User: The target is a retropepsin-like aspartic protease from uncultured Duncaniella sp.

Target sequence: MTYKAYTLNLGRCPQSVISDIWVDYPLNPDTVLMPDDAVKCRGKWDTGCNMTCISPTVANSLCLPPGRHIEVKTPHGTTTSTNTVFVSLKIPNGQILPSVEVCIAHMVDADMLIGMDVISLGDFALTRNKYGEMIMSICMPPMMTVDFNPVAAEVNNGRL

Starting minibinder sequence: SLDVKIFDKDGKEVKDMKYFANPEFLKFRVEANGESVKIEYEKGQKIVPFKLNGKDYYAELEEV

This is the structural model for those sequences.
Amino acid sequence: MTYKAYTLNLGRCPQSVISDIWVDYPLNPDTVLMPDDAVKCRGKWDTGCNMTCISPTVANSLCLPPGRHIEVKTPHGTTTSTNTVFVSLKIPNGQILPSVEVCIAHMVDADMLIGMDVISLGDFALTRNKYGEMIMSICMPPMMTVDFNPVAAEVNNGRL
Amino acid sequence: SLDVKIFDKDGKEVKDMKYFANPEFLKFRVEANGESVKIEYEKGQKIVPFKLNGKDYYAELEEV
């Protein structure tokens, strides 16, 4: 089993978790390489998003076949509609997802929202180093479980 | 919108390829047999050569 990991130092006061991510036309399942002309995007990792989204500008630049038409509810309870497309994704850890259905949605300060459909494929951790800097790290497939409860209990009781 | 007709190197029209055009970005994509190529063109360009699956083709473009 091969583990693919990626780590990013976000600094002391990050506003969001943004990484590079590469997007292209869907690939055959046996593909191990992303084409050189894949679109390099600023991807915002968003656990509040169920389905990965790309901006209309990114979607249009790829000249993609249409996907599904779906209805989504806004946070204000109104219904709006959007289209989906299928894309290939290259995650910064080197993992290629050859065909992922993504929403087309407007977004601020990112080209793409990376949702739980992608996040849930592995481990996703936000922790701090000894300098107080926020460290984002992912691993696919999942490698480990983090549970602070027993460790905190041992520290608080003076046993560590 | 953009109409795209595809011809092989001998000038014979190829009708078994799909295309997806975005004239706002001066681009289109041609797909055949699970392979695709994204092709950029200049505004007003009528003839655009391209390769797909190691073979030469050209596209005739018409704004509609």

Expert: All structures and outcomes here come from computational prediction, and none has been verified by experiment.

User: What does Lys27Val do, on the binder's third strand?

Expert: Lys27 has no contacts to rely on, since the starting binder has no well-defined placement on the target. The substitution is predicted to be neutral. Valine rests against the target's Cys63, but this brings no clear gain, and the starting design remains the running best.

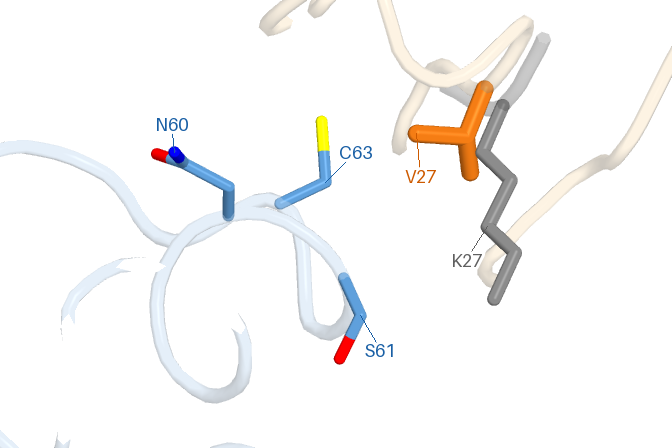
Lys27Val near the target's Asn60, Ser61 and Cys63, with the old side chain gray, the new one orange and target residues blue. These views use one predicted model apiece and draw its polar contacts as dashes; the discussion ignores those that don't recur across predictions.

User: What about Phe20Trp+Arg29Ala, on the second and third strands?

Expert: Neither original residue has a dependable partner yet. This mutant ranks worse and is dropped. Its placement is also uncertain, so contacts cannot tell us whether the larger ring or the shortened side chain is responsible.

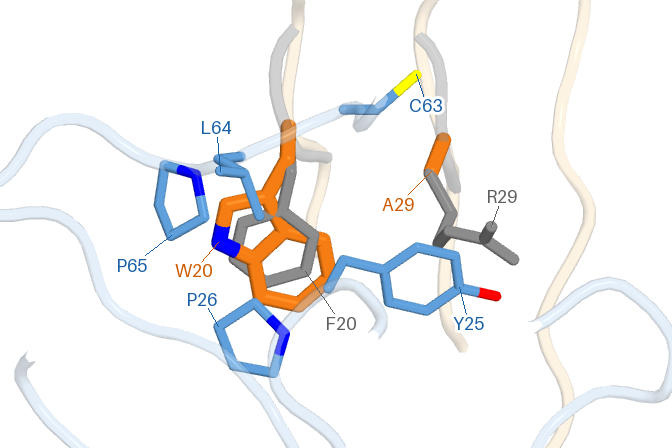
Phe20Trp+Arg29Ala near the target's Tyr25, Cys63 and Leu64, with the old binder laid onto the new pose.

User: And Lys27Phe+Phe28Trp?

Expert: These third-strand neighbours likewise start without reliable contacts. The pair is predicted to be deleterious. The added aromatic bulk leaves the docking unresolved, with no contacts to explain the decline.

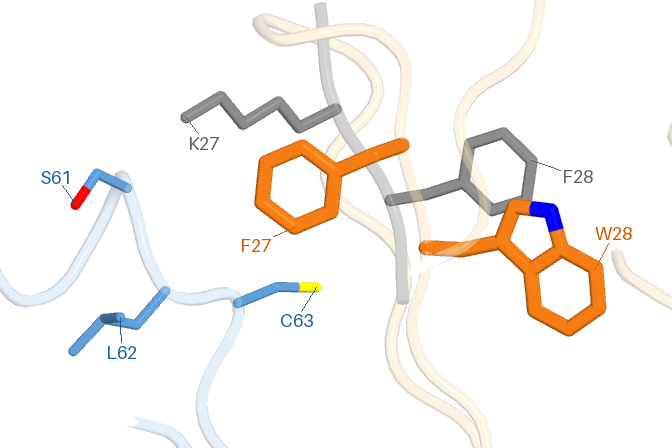
Lys27Phe+Phe28Trp beside the target's Ser61, Leu62 and Cys63.

User: How does Asn22Ser fare?

Expert: Asn22 lies in the loop between the binder's second and third strands, with no established contact. Predicted affinity increases greatly, and the mutant becomes the running best. The binder now takes a defined position, with Ser22 hydrogen bonding to the backbone of the target's Asn60. A short hydroxyl side chain probably lets the loop approach that helical residue closely while still supplying a polar partner.

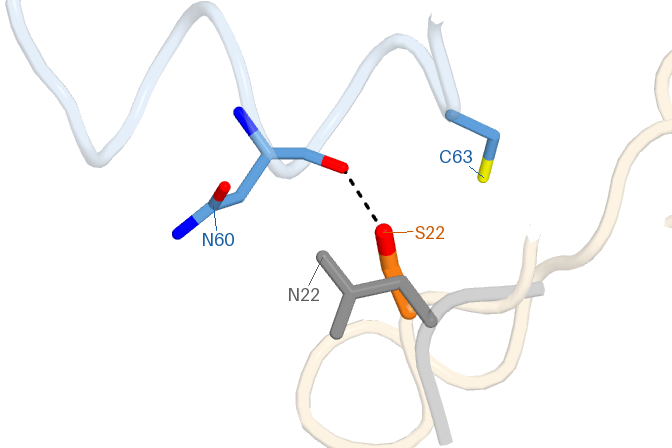
Asn22Ser beside the target's Asn60 and Cys63.

User: Lys38, on the binder's fourth strand, forms a salt bridge with the target's Asp37. What happens with Lys38Arg?

Expert: The modelled interaction gets stronger, so Arg38 joins Ser22 in the running best. Arginine pairs with the target's Asp24 as well as Asp37, hydrogen bonds to the Asp37 backbone and lies against Leu62. The binder's Arg29 also gains a salt bridge to that Asp24. The broad guanidinium group may span the acidic patch more easily than lysine's amine.

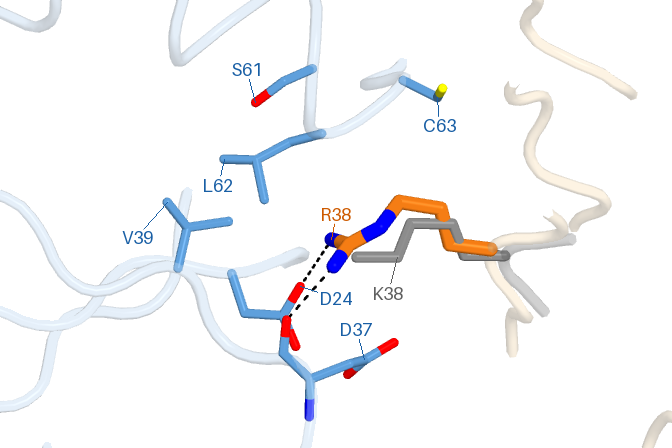
Lys38Arg among the target's Asp24, Asp37, Ser61 and Leu62.

User: Next is Ser22Leu+Glu24Ser, both in the binder's loop.

Expert: Ser22 holds the bond to the target's Asn60 backbone, while Glu24 only grazes Asn60. The mutant ranks far worse and is set aside. Leu22 leans on the target's Asn60 and Cys63 but cannot hydrogen bond through its side chain, and Ser24 finds no lasting partner. Despite new contacts elsewhere, the binder's Phe25 leaves the target's Thr57 and Ser61, and Arg38 loses a salt bridge. The loop seems displaced, though the two effects cannot be separated.

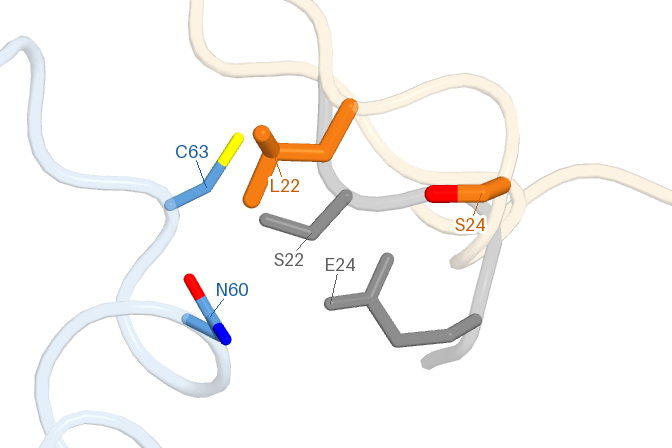
Ser22Leu+Glu24Ser near the target's Asn60 and Cys63.

User: What comes of Leu26Pro+Arg38Lys?

Expert: The binder's Leu26 is a loop residue with no consistent target contact, and Arg38 engages the target's Asp24, Asp37 and Leu62. This combination is predicted to be beneficial, giving a running best with Ser22, Pro26 and the original Lys38.

Pro26 does not engage the target either, but the binder's Pro23 and Glu24 now rest on the target's Asn60, and Glu24 bonds to Thr57. Lys38 bonds to the target's Ser61 backbone and lies against Leu62 and Cys63, while Arg29 gives up its salt bridge. Only the proline distinguishes this design from the lower-ranked Asn22Ser mutant, which suggests that it helps by stiffening the loop. Whether lysine beats arginine alongside it is untested.

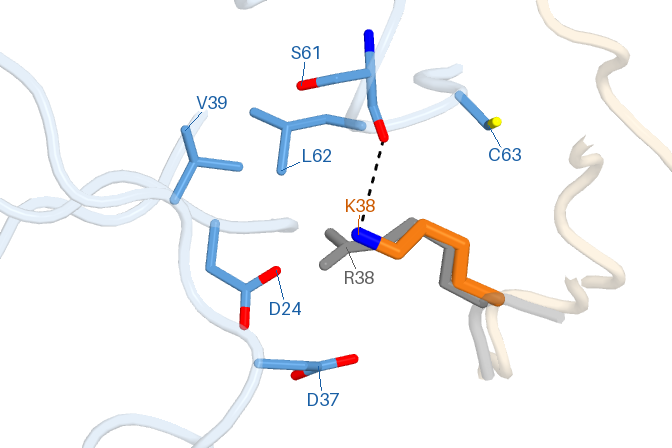
Arg38Lys among the target's Asp24, Asp37, Ser61, Leu62 and Cys63.

User: The binder's Arg29 lies against the target's Tyr25 and Cys63 and hydrogen bonds to the backbone of Leu62 and Cys63. How does Arg29Gln compare?

Expert: Predicted affinity decreases sharply, and the running best keeps its arginine. With glutamine, the binder no longer settles into a definite position. The shorter, uncharged side chain probably cannot reproduce arginine's combination of packing and backbone hydrogen bonds.

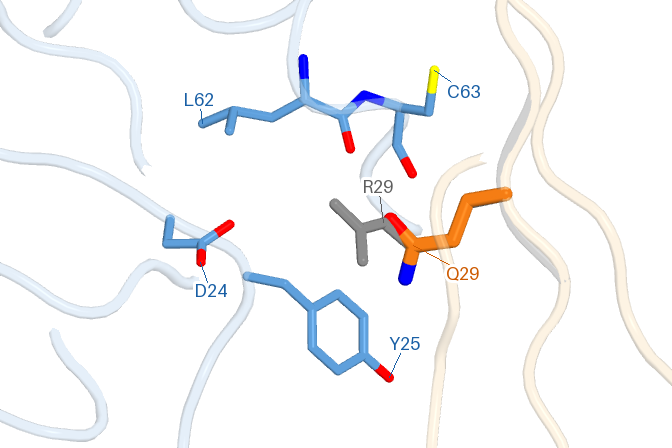
Arg29Gln near the target's Tyr25, Leu62 and Cys63, with the mutant laid onto the earlier design's pose.

User: And Lys27Leu?

Expert: The binder's Lys27 now bonds to the target's Ser61 backbone and touches Ser61 and Cys63. The ranking is essentially unchanged, so lysine stays. Leucine retains only the packing against Ser61, which suggests that the lysine's hydrogen bond is dispensable.

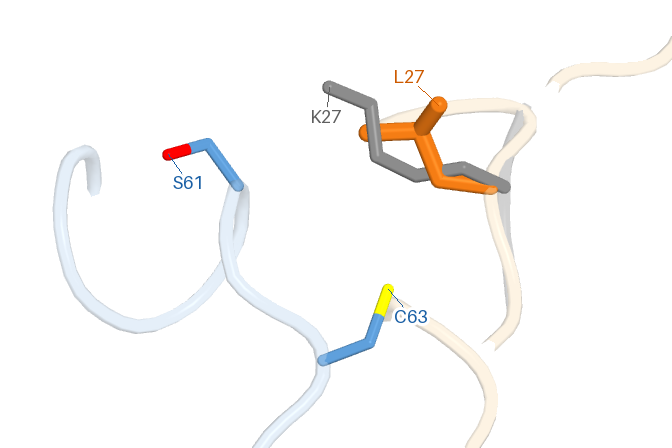
Lys27Leu beside the target's Ser61 and Cys63.

User: What does Leu52Ala do, on the binder's fifth strand?

Expert: Leu52 has no persistent contact with the target. Shortening it is predicted to be neutral, and the change is not kept. Alanine also stays clear of the target. The binder's Lys38 loses its bond to the target's Ser61 and its contact with Cys63, so these probably contribute little.

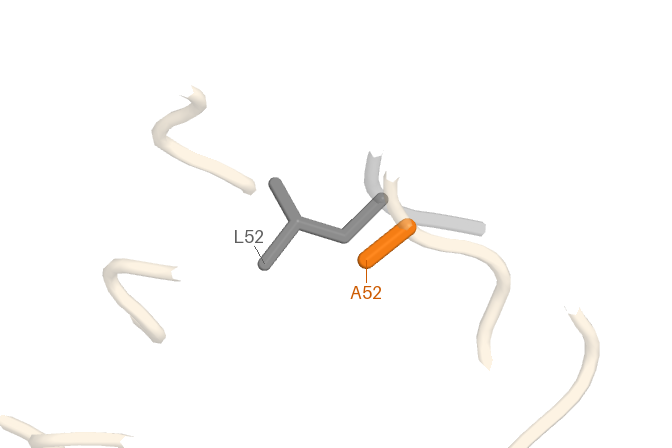
Leu52Ala, with no target residue close enough to be drawn.

User: What about Arg29Leu?

Expert: This replaces the arginine that packs against the target's Tyr25 and Cys63 and bonds to the nearby backbone. The modelled interaction gets much weaker, and Arg29 stays. Leucine still touches both residues but has no side-chain donor for the backbone. The binder's Glu24 and Phe25 also let go of the target's Thr57, and Lys38 picks up a salt bridge with the target's Asp24. Taken with the glutamine result, this implies that the site needs long reach and hydrogen-bond donors together.

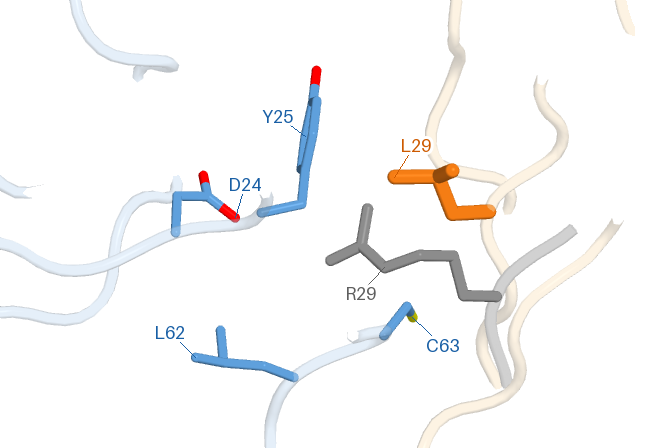
Arg29Leu near the target's Asp24, Tyr25, Leu62 and Cys63.

User: The binder's Phe25 sits in the loop, covering Thr57, Asn60 and Ser61 on the target's helix. What happens with Phe25Leu?

Expert: It is predicted to be strongly deleterious and is not carried forward. Of those residues, leucine reaches only Ser61. The binder's Glu24 loses its bond to the target's Thr57 and its packing on Asn60, and Arg29 no longer packs against Cys63, though it gains a salt bridge. A broad, flat ring appears to cover this helical surface in a way that a branched chain cannot.

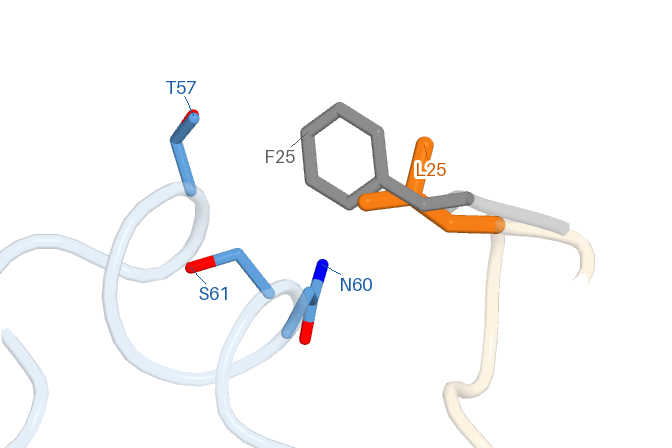
Phe25Leu against the target's Thr57, Asn60 and Ser61.

User: How does Phe20Tyr+Glu40Lys fare?

Expert: The binder's Phe20 rests on the target's Leu64, Pro65 and Pro66, while Glu40, on the fourth strand, has no regular partner. Predicted affinity stays about the same, and neither substitution is adopted. Tyrosine keeps the same contacts, and Lys40 makes no lasting ones. Aromatic rings stack well against prolines, so preserving the ring probably preserves what matters.

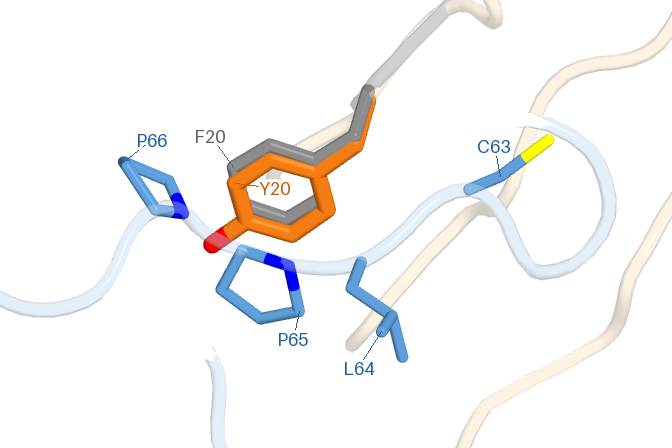
Phe20Tyr beside the target's Leu64, Pro65 and Pro66.

User: And Phe28Ile+Arg29Pro, in the third strand?

Expert: The binder's Phe28 just brushes the target's Cys63, whereas Arg29 grips the target's Tyr25, Leu62 and Cys63. The mutant ranks far worse and is discarded. It docks differently, with Pro29 against the target's Leu27 and Ile28 without a stable contact. Proline removes the arginine's bonds and may distort the strand. That fits the other Arg29 substitutions, although isoleucine's share is unknown.

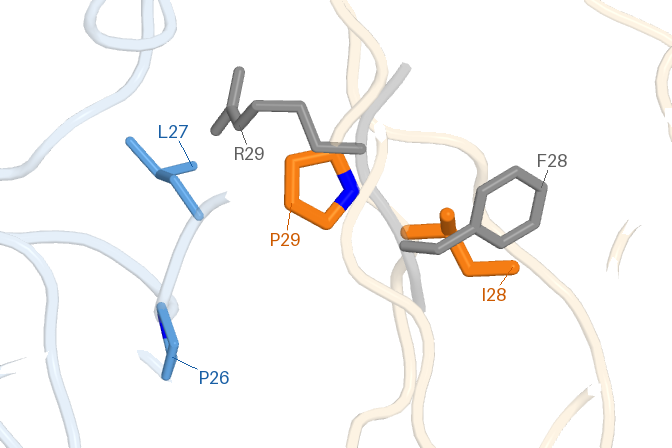
Phe28Ile+Arg29Pro near the target's Pro26 and Leu27, with the old binder laid onto the new pose.

User: What does Phe20Asn do to the ring's contact with the target's Leu64, Pro65 and Pro66?

Expert: Predicted affinity decreases steeply, so Phe20 remains. Asparagine touches Leu64 and Pro65 but misses Pro66. The binder's Arg29 also loses its hold on the target's Cys63, and Glu24 its bond to Thr57. A small polar amide is probably a poor cover for this nonpolar patch, and the rest of the interface seems to loosen with it.

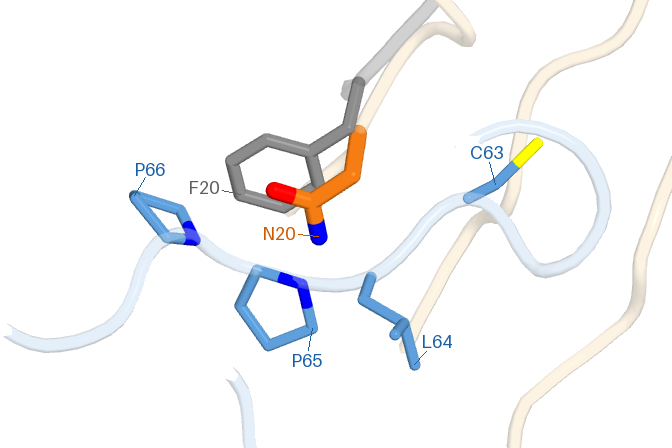
Phe20Asn beside the target's Leu64, Pro65 and Pro66.

User: What about Lys27Glu+Glu31Phe, both on the third strand?

Expert: The binder's Lys27 engages the target's Ser61 and Cys63, and Glu31 hydrogen bonds to the target's Tyr25. Together the substitutions make the modelled interaction far weaker, and both are dropped. Glu27 only skims its former partners, while Phe31 trades the tyrosine bond for packing on the target's Leu64. The binder's Arg29 gains salt bridges to the target's Asp24 and Asp37 but loses its bond to the Cys63 backbone. Either the charge reversal or the lost tyrosine bond could be responsible.

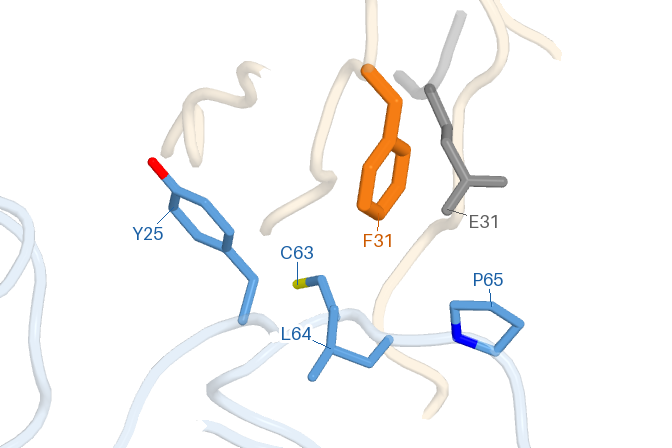
Glu31Phe near the target's Tyr25, Cys63, Leu64 and Pro65.

User: How about Phe25Val+Lys27Gln?

Expert: The binder's Phe25 spans the target's Thr57, Asn60 and Ser61, with Lys27 next to it on Ser61 and Cys63. This pair is predicted to be highly deleterious, leaving the running best in place. Valine scarcely reaches Asn60, and glutamine makes only glancing contacts. The binder's Glu24 again loses its bond to the target's Thr57. The earlier leucine substitutions point toward the missing ring as the likelier cause, but glutamine is not tested alone.

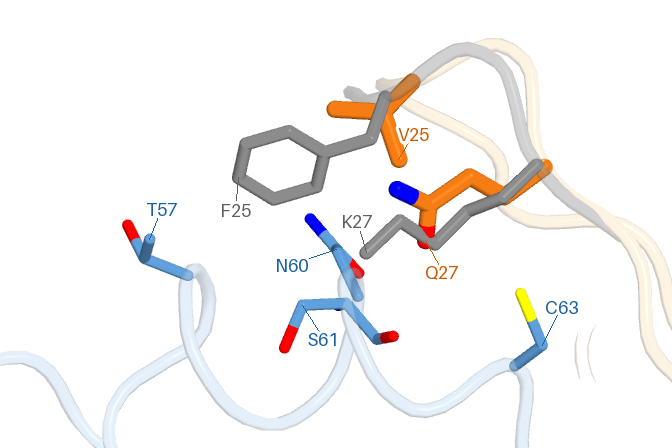
Phe25Val+Lys27Gln near the target's Thr57, Asn60, Ser61 and Cys63.

User: The binder's Glu24 hydrogen bonds to the target's Thr57 and Asn60 and packs against Asn60. What does Glu24Ser do by itself?

Expert: It ranks worse, and glutamate stays. Serine maintains the Asn60 contacts but loses Thr57, probably because it is too short to bridge them. The binder's Arg29 gains a salt bridge to the target's Asp24, which does not make up the difference.

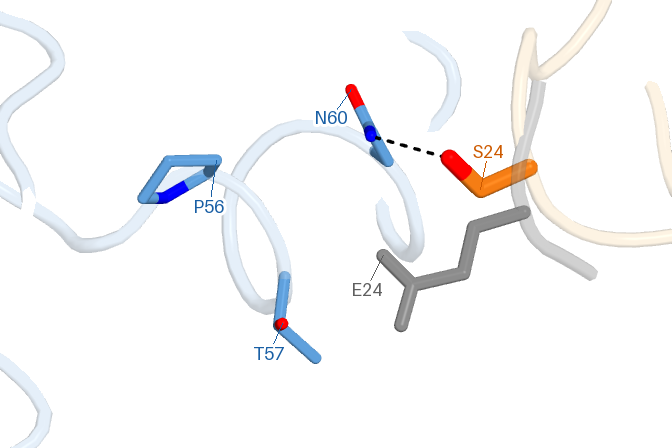
Glu24Ser beside the target's Pro56, Thr57 and Asn60.

User: And Glu24His?

Expert: The same link between the target's Thr57 and Asn60 is being replaced. Here predicted affinity decreases greatly, and the mutant is not kept. Histidine, like serine, holds only Asn60. In addition, the binder's Phe25 slips off the target's Thr57, and Glu31 loses its bond to the target's Tyr25. The rigid ring may both miss the threonine and nudge the binder out of position.

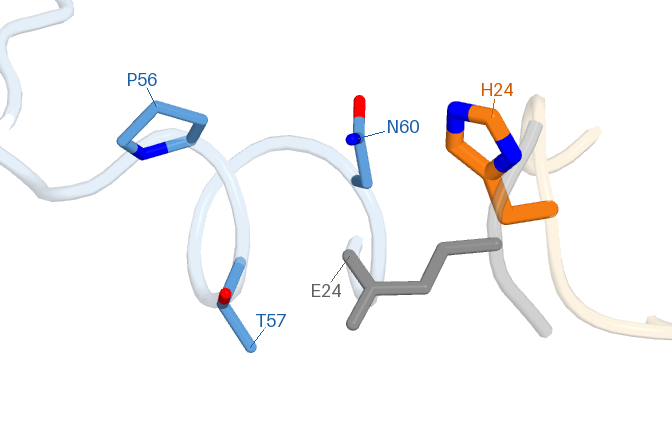
Glu24His beside the target's Pro56, Thr57 and Asn60.

User: Which design is best overall, and what does this target want from a binder?

Expert: The best carries Asn22Ser+Leu26Pro, with position 38 back to lysine. It ranks far better than the start and has a well-defined predicted interface.

Final sequence: SLDVKIFDKDGKEVKDMKYFASPEFPKFRVEANGESVKIEYEKGQKIVPFKLNGKDYYAELEEV

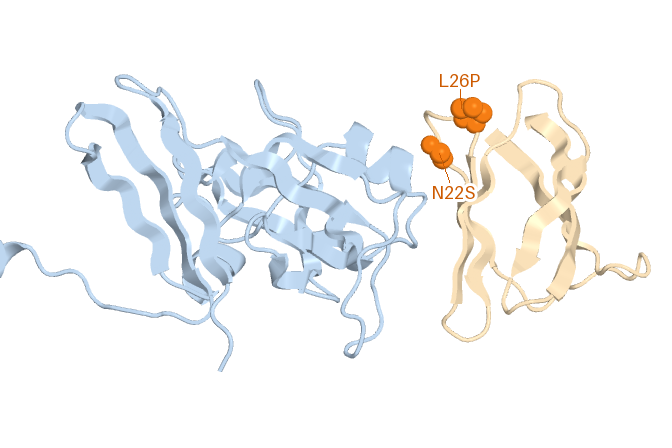
The whole final complex, with the target pale blue, the binder pale orange and side chains that differ from the start as orange spheres.

The predictions favor a binder that follows the target from Thr57 to Pro66 and also reaches its Tyr25. Against the target's helix, they favor a small hydrogen-bonding serine at binder position 22, a glutamate at 24 that links Thr57 and Asn60, and a phenylalanine at 25 to cover the surface. Proline at 26 appears to support this loop without engaging the target.

Beyond the helix, they favor arginine at binder position 29, bonding to the backbone of the target's Leu62 and Cys63, and phenylalanine or tyrosine at 20 over the target's Leu64, Pro65 and Pro66. The binder's Glu31 and Ser36 meet the target's Tyr25, though neither is tested alone. Position 27 accepts leucine as well as lysine, 38 appears suited to a long basic side chain, and 40 and 52 seem tolerant.

The predictions argue against replacing Arg29, shrinking the rings at 20 or 25, or putting serine or histidine at 24. They also give little reason to trade these contacts for salt bridges to the target's Asp24 and Asp37, since several mutants gain such bridges and still rank worse.